# Reviewing a nanobody against a DUF4365 protein

A lysine on one strand of the target offered its backbone for hydrogen bonding, and the starting nanobody's CDR3 paired with it. The target was a DUF4365 domain-containing protein from Paracoccaceae. All structures here were computed, and each verdict reflects a prediction about the interface, not a measured affinity.

Target sequence: MTGQDLREAHSRQSVLREIILEHGFIADLLRLCWRRGVHDVEILRSEFDAGGYDLVVSRGDVTRHLQLKAKHVDGRRSSFAVGLRLAARPAGGVLCLVVTDDLEIDHYRWFGNGPDVPLPDITGMKVARHTKGDAEGTKAERPDHRLVPLSHFDKLRTIEEVAETLLGPLPSSGR

Starting nanobody: EVQLVESGGGVVQPGGSLRLSCVASRIIYSLGTVAWYRQTPGNQRDWLATIWRDGSATYADSVKGRFTVSRDNAKNTVYLQMNSLRPEDTALYYCRDRRYDYWGQGTLVTVSS

The predicted pose of the binder on its target:
Amino acid sequence: MTGQDLREAHSRQSVLREIILEHGFIADLLRLCWRRGVHDVEILRSEFDAGGYDLVVSRGDVTRHLQLKAKHVDGRRSSFAVGLRLAARPAGGVLCLVVTDDLEIDHYRWFGNGPDVPLPDITGMKVARHTKGDAEGTKAERPDHRLVPLSHFDKLRTIEEVAETLLGPLPSSGR
Amino acid sequence: EVQLVESGGGVVQPGGSLRLSCVASRIIYSLGTVAWYRQTPGNQRDWLATIWRDGSATYADSVKGRFTVSRDNAKNTVYLQMNSLRPEDTALYYCRDRRYDYWGQGTLVTVSS
Repeated sequence: MTGQDLREAHSRQSVLREIILEHGFIADLLRLCWRRGVHDVEILRSEFDAGGYDLVVSRGDVTRHLQLKAKHVDGRRSSFAVGLRLAARPAGGVLCLVVTDDLEIDHYRWFGNGPDVPLPDITGMKVARHTKGDAEGTKAERPDHRLVPLSHFDKLRTIEEVAETLLGPLPSSGR
Repeated sequence: EVQLVESGGGVVQPGGSLRLSCVASRIIYSLGTVAWYRQTPGNQRDWLATIWRDGSATYADSVKGRFTVSRDNAKNTVYLQMNSLRPEDTALYYCRDRRYDYWGQGTLVTVSS
């Protein structure tokens, strides 16, 4: 197996991992809502043309536009690129799924505020750069994106805490 | 090392009020998103309220209308105002800073005649 074959397999597995994690998260959220007697949650998934998944989660008058990110529990990643378009939405947020080797979600990191509140202001943060350099190795700026340090993200331990953050409180079980 | 410190617990009669405070043990640590919880013996901690840095807040249904969370960012302090207290509010009350998952040791609230 050549180095190019390994890189291609890794790239294909990266897309598959993102799909698995997205569906897993949606299933966890919707199963929680089901257990709480909540059946009016809407999920809209964006096409991939904008360079990543966009997920819209709504219930009644609450609508959240989410960027999903992923990192490994043992990974050293310390920041994420966040688009200014997300910051301009009335109730946007970034949800990072922190995962194990088996793609089980260990916990969540959240950059955003509560329902009906936009992202914290990111306009003064460091401008993000593309991950690949040009022919000289120089990485171009992404002027529409900012690097948000992980130290600005909340740690959410459970799907219940995620649901509370995204949608506000859910009813007690069966009510 | 940072820990949170709750204060303001005590014994109060039903219908009474208490105000709890939450501060960081280190003055340099600025509180992020703070959540309040309570716990009775043998049970899991119950979420009560969350307050974000901008002062917006959400509440569990069991305390909405009776409890109010607020913050004074200049004093780096978060408050939980508890009104119309009931015997079932008797618990150990904790605050948590969600950014680094820092917890306090808890402050005891007892509601009894």

Numbering runs sequentially along each chain, not by an antibody scheme. The lysine was Lys155, near the target's Asp154, Arg157 and helical Glu161 and Glu164. The nanobody's CDR2 lay against a target loop running from Asn113 to Val117. Every swap was made in the nanobody, on the best design so far, called the template.

## W52Y and T58K

In CDR2, Trp52 rested against the target's Asn113 and Gly114, and Thr58 against Pro115. With both swapped, predicted affinity fell sharply. No reliable pose emerged, so neither the smaller ring nor the added charge could be singled out.

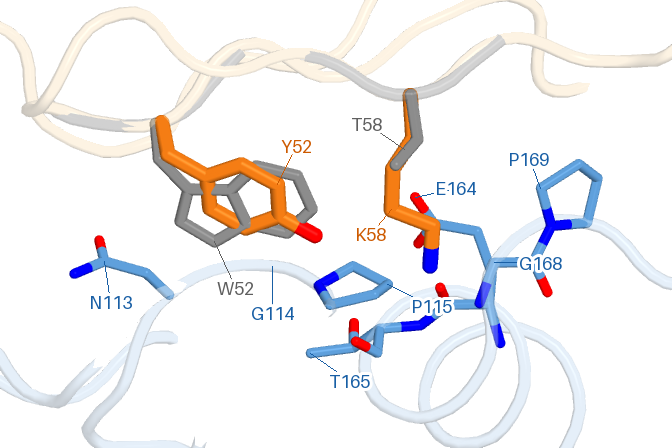
W52Y and T58K overlaid on the template's pose near Asn113, Gly114 and Pro115, with old side chains gray, new ones orange and target residues blue. Each close-up shows one of several predicted models, with close polar atoms joined by dashes; the text counts only contacts that most of the models share.

## D54R

Asp54 in CDR2 only grazed the target's Asn113 and Val117. The arginine design was predicted to bind worse. Its longer side chain reached the target's Pro118 and Leu119 too, but all these contacts were faint, probably too little return for bringing a positive charge beside nonpolar residues.

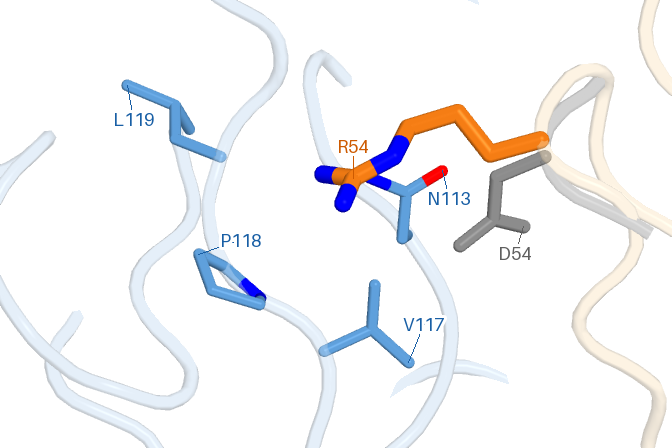
D54R beside the target's Asn113, Val117, Pro118 and Leu119.

## Y100S and D101N

In CDR3, Tyr100 leaned on the target's Ser151, while Asp101 lay against Lys155 and formed a salt bridge with Arg157. Predicted affinity dropped steeply. Both new residues hydrogen-bonded to Arg157, Ser100 through its backbone. Neutral bonds may have been a poor substitute for the charge pair, though the swaps were not separated.

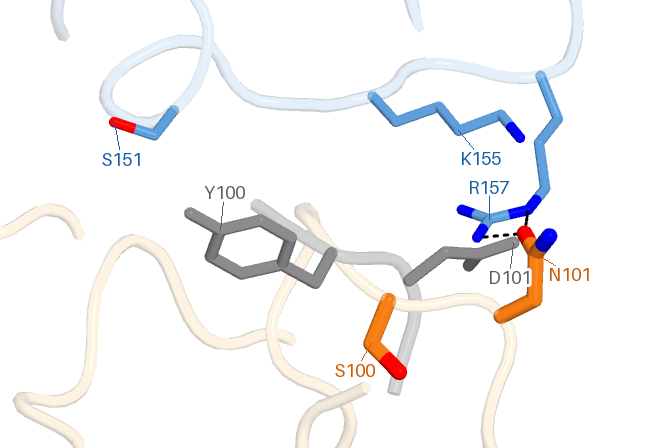
Y100S and D101N with the target's Ser151, Lys155 and Arg157.

## R99K

The backbone of CDR3's Arg99 hydrogen-bonded to the target's Arg109. Lysine kept the charge, yet the design was predicted to bind worse. Lys99 merely brushed Arg109 and the stretch around Phe153, although the nanobody's Asp101 gained packing against Arg157. The lost backbone bond suggested a small shift of the loop.

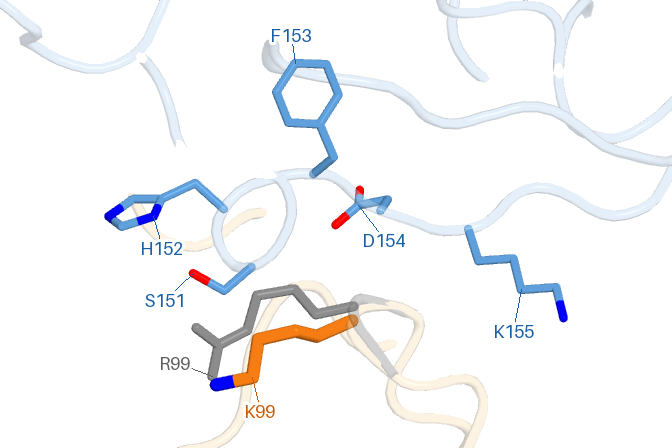
R99K near the target's Ser151 through Lys155.

## R98N

Arg98 in CDR3 paired backbones with the target's Lys155, lay against Asp154, formed a salt bridge with Glu164 and hydrogen-bonded to Thr165. This single swap brought a large fall in predicted affinity. Asn98 kept the strand contacts but lost those to the helix, which suggested that a long, positive side chain was needed to reach it.

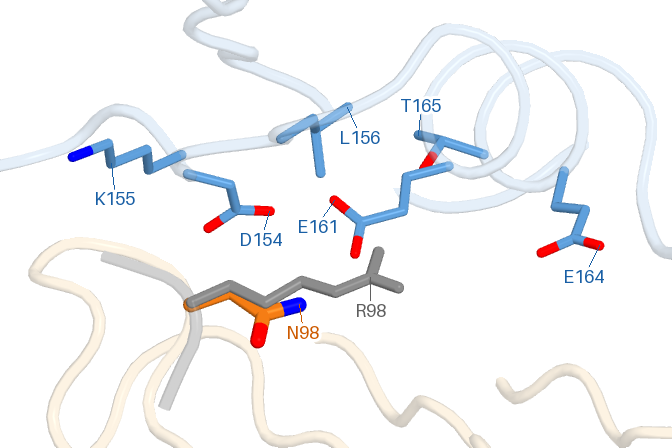
R98N with the target's Asp154, Lys155, Glu164 and Thr165.

## D101W

This swap put a large ring in place of the aspartate that met the target's Lys155 and Arg157. The design was predicted to bind worse. It docked differently, with Trp101 against the target's Pro115, Gly168 and Pro169. Lost charge pairing or added bulk could have disfavored the original pose.

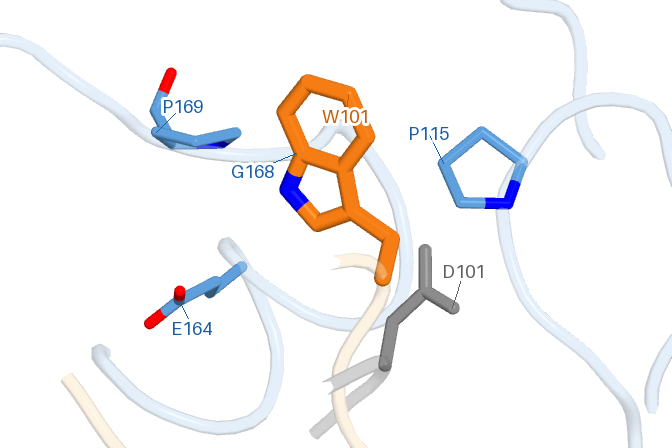
D101W near the target's Pro115, Gly168 and Pro169, with the template overlaid on the new pose.

## D54E

Asp54, at the fringe of the target's Asn113 and Val117, was lengthened by one methylene. Predicted affinity rose, and this design became the template. Glu54 settled against Val117. Given the arginine result, the gain seemed to come from modest extra reach with the negative charge retained.

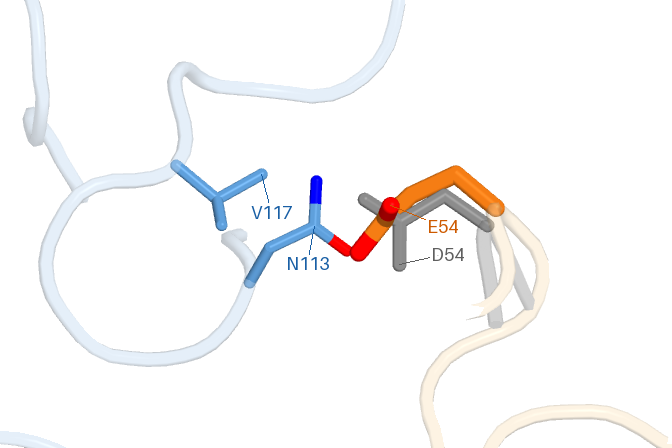
D54E beside the target's Asn113 and Val117.

## R99Q and Y100N

In the new template, Arg99 rested on the target's His152, and Tyr100 only skimmed Ser151. The double swap was predicted to bind better and was carried forward. Gln99 hydrogen-bonded to the backbone of Ser151, Asn100 made no lasting contact, and the framework's Asp61 gained contact with the target's Pro169. Shedding a positive charge near the target's Arg109 and Lys155 may have helped, which lysine could not do, but neither swap was tested alone.

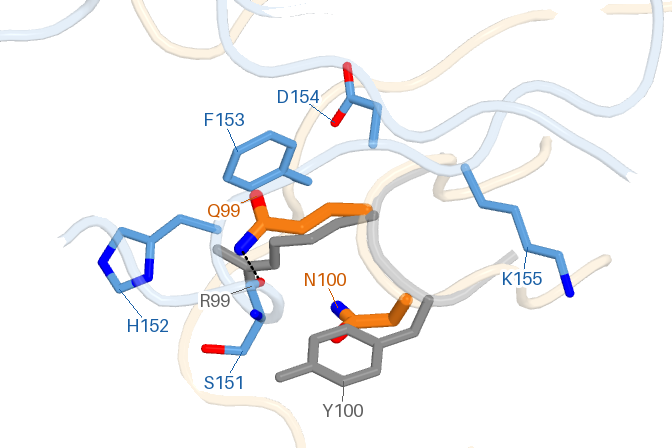
R99Q and Y100N along the target's Ser151 through Lys155.

## S56L

Ser56 in CDR2 made only glancing contact with the target's Val117. Leucine there was predicted to bind far worse. It did nestle against Val117, but the nanobody's Glu54 lost its packing with Asn113, and Thr58 lost Pro115. The extra bulk may have unseated its neighbors.

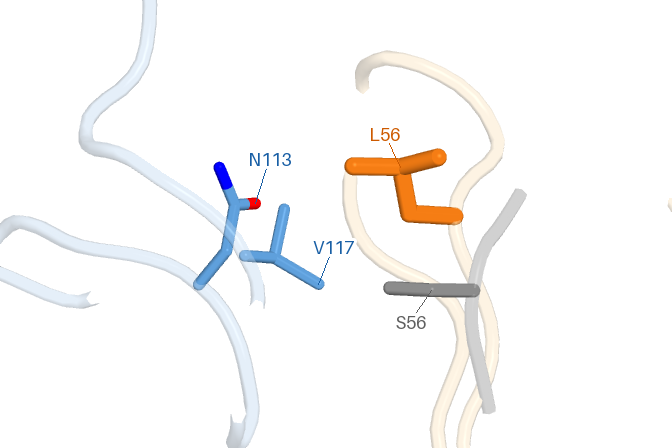
S56L with the target's Asn113 and Val117.

## S56P

The same serine, at the edge of the target's Val117, became proline. Predicted affinity fell. Pro56 stayed just as peripheral, while Glu54 traded packing against Asn113 for a backbone hydrogen bond. New contacts from the nanobody's Trp52 to Thr165 and Arg53 to Asp154 did not compensate. Proline's rigid backbone may have reshaped CDR2.

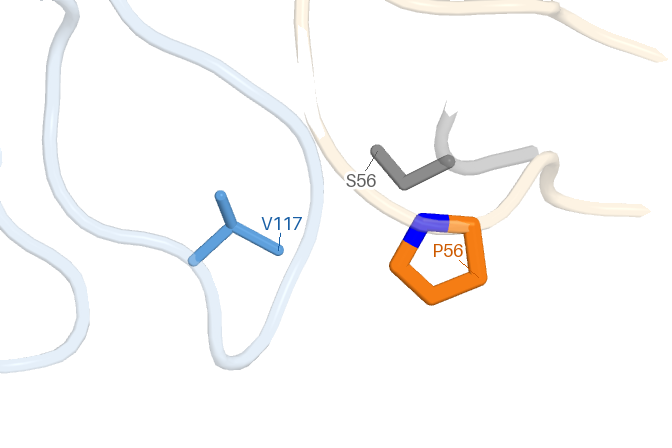
S56P next to the target's Val117.

## S56Y and R98Y

Ser56 sat loosely by the target's Val117, while Arg98 now formed salt bridges with both Glu161 and Glu164 alongside its strand contacts. Two tyrosines sent predicted affinity sharply down. Tyr56 covered the target's Gly114, Pro115 and Val117, but Thr58 slipped from Pro115 to Pro169. Tyr98 held the strand and lost the salt bridges. Both changes echoed earlier single swaps, so either could have contributed.

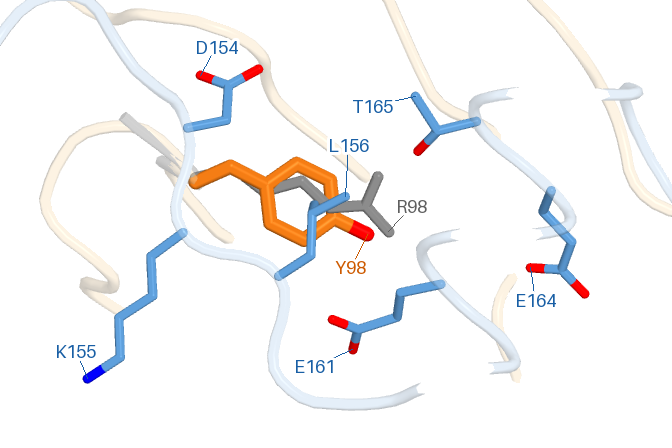
R98Y with the target's Asp154, Lys155, Leu156, Glu161 and Glu164.

## T33A

Thr33 in CDR1 touched and hydrogen-bonded to the target's Asp154. Predicted affinity was essentially unchanged, and the template stayed. Ala33 bonded to Asp154 through its backbone, and the nanobody's Arg53 gained a salt bridge there. These and other gains may have offset the missing hydroxyl and the lost contacts of Asp61 and Gln99.

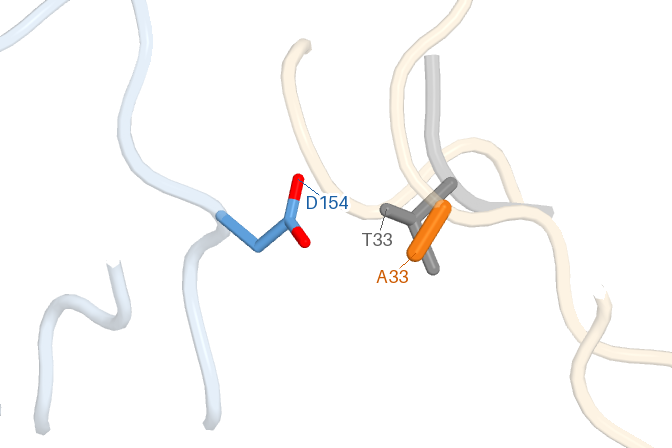
T33A beside the target's Asp154.

## W52Q and S56E

Trp52 lay over the target's Asn113 and Gly114, with Ser56 just within reach of Val117. This pair was predicted to bind much worse. The complex could not be placed with confidence. Losing the broad indole ring was a plausible cause, but other swaps at position 56 had been costly on their own.

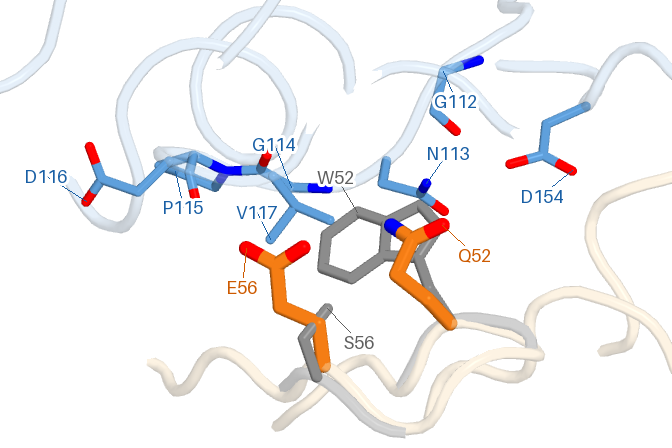
W52Q and S56E overlaid on the template's pose along the target's Gly112 through Val117.

## W52F and T58F

Phenylalanines replaced Trp52 and Thr58, which together covered the target's Asn113 through Pro115. A large drop in predicted affinity followed. Phe52 kept those loop contacts of the tryptophan and added Thr165, while Phe58 spread across Pro115, Glu164, Gly168 and Pro169. Elsewhere, Thr33 lost its packing with Asp154 and Asp61 lost Pro169, so the wider contact may have come with poorer overall seating.

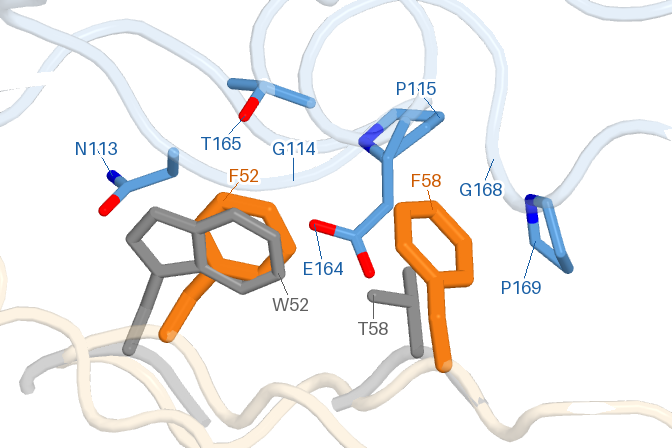
W52F and T58F among the target's Asn113, Gly114, Pro115, Thr165 and Pro169.

## W52T and T58V

Here Trp52, over the target's Asn113 and Gly114, shrank to threonine, and Thr58, against Pro115, became the similarly shaped valine. The design was predicted to bind far worse. Again no trustworthy pose was found. The missing ring seemed the likelier cause, although valine also removed a hydroxyl.

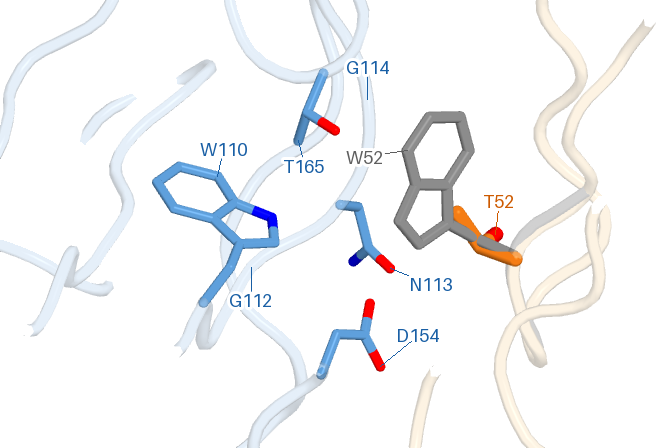
W52T overlaid on the template's pose near the target's Trp110, Asn113 and Gly114.

## Y29S

Tyr29 in CDR1 had no persistent contact with the target. Predicted affinity held about level, and the swap was not kept. Ser29 was equally uninvolved, as expected of a position outside the interface.

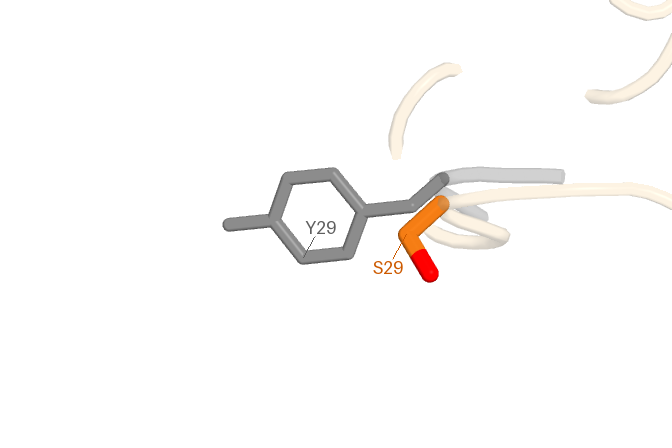
Y29S, with no target residue near enough to draw.

## What this target wants from a binder

The best design carried D54E, R99Q and Y100N. It had a confidently modelled interface and was predicted to bind far better than the starting nanobody.

Final nanobody: EVQLVESGGGVVQPGGSLRLSCVASRIIYSLGTVAWYRQTPGNQRDWLATIWREGSATYADSVKGRFTVSRDNAKNTVYLQMNSLRPEDTALYYCRDRQNDYWGQGTLVTVSS

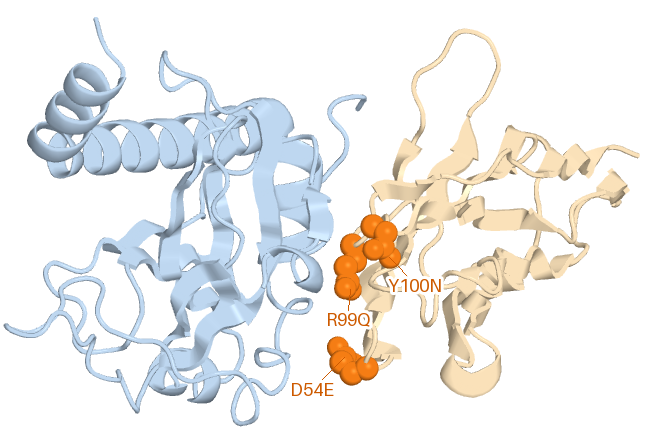
The final complex, with the target pale blue, the nanobody pale orange and the changed side chains as orange spheres.

The predictions favored a CDR3 that paired with the target's strand and matched the charges around it. That meant arginine at 98, reaching Glu161 and Glu164, and aspartate at 101, facing Lys155 and Arg157. Neutral, polar glutamine and asparagine were favored as a pair at 99 and 100. The nanobody's Tyr37, Trp47, Thr50 and Arg96 also met the helical glutamates, but were never varied.

Against the target's Asn113 to Val117 loop, the predictions favored glutamate at 54 and a small, flexible serine at 56. Trp52 and Thr58 looked worth keeping, although they were only ever changed in double swaps. Positions 29 and 33 tolerated smaller side chains.

The swaps to avoid, by these predictions, were those that neutralized 98 or 101, put arginine at 54 or lysine at 99, or placed bulk or proline at 56. Larger side chains often touched more of the target while predicted affinity fell, so a new contact had to be weighed against those it displaced.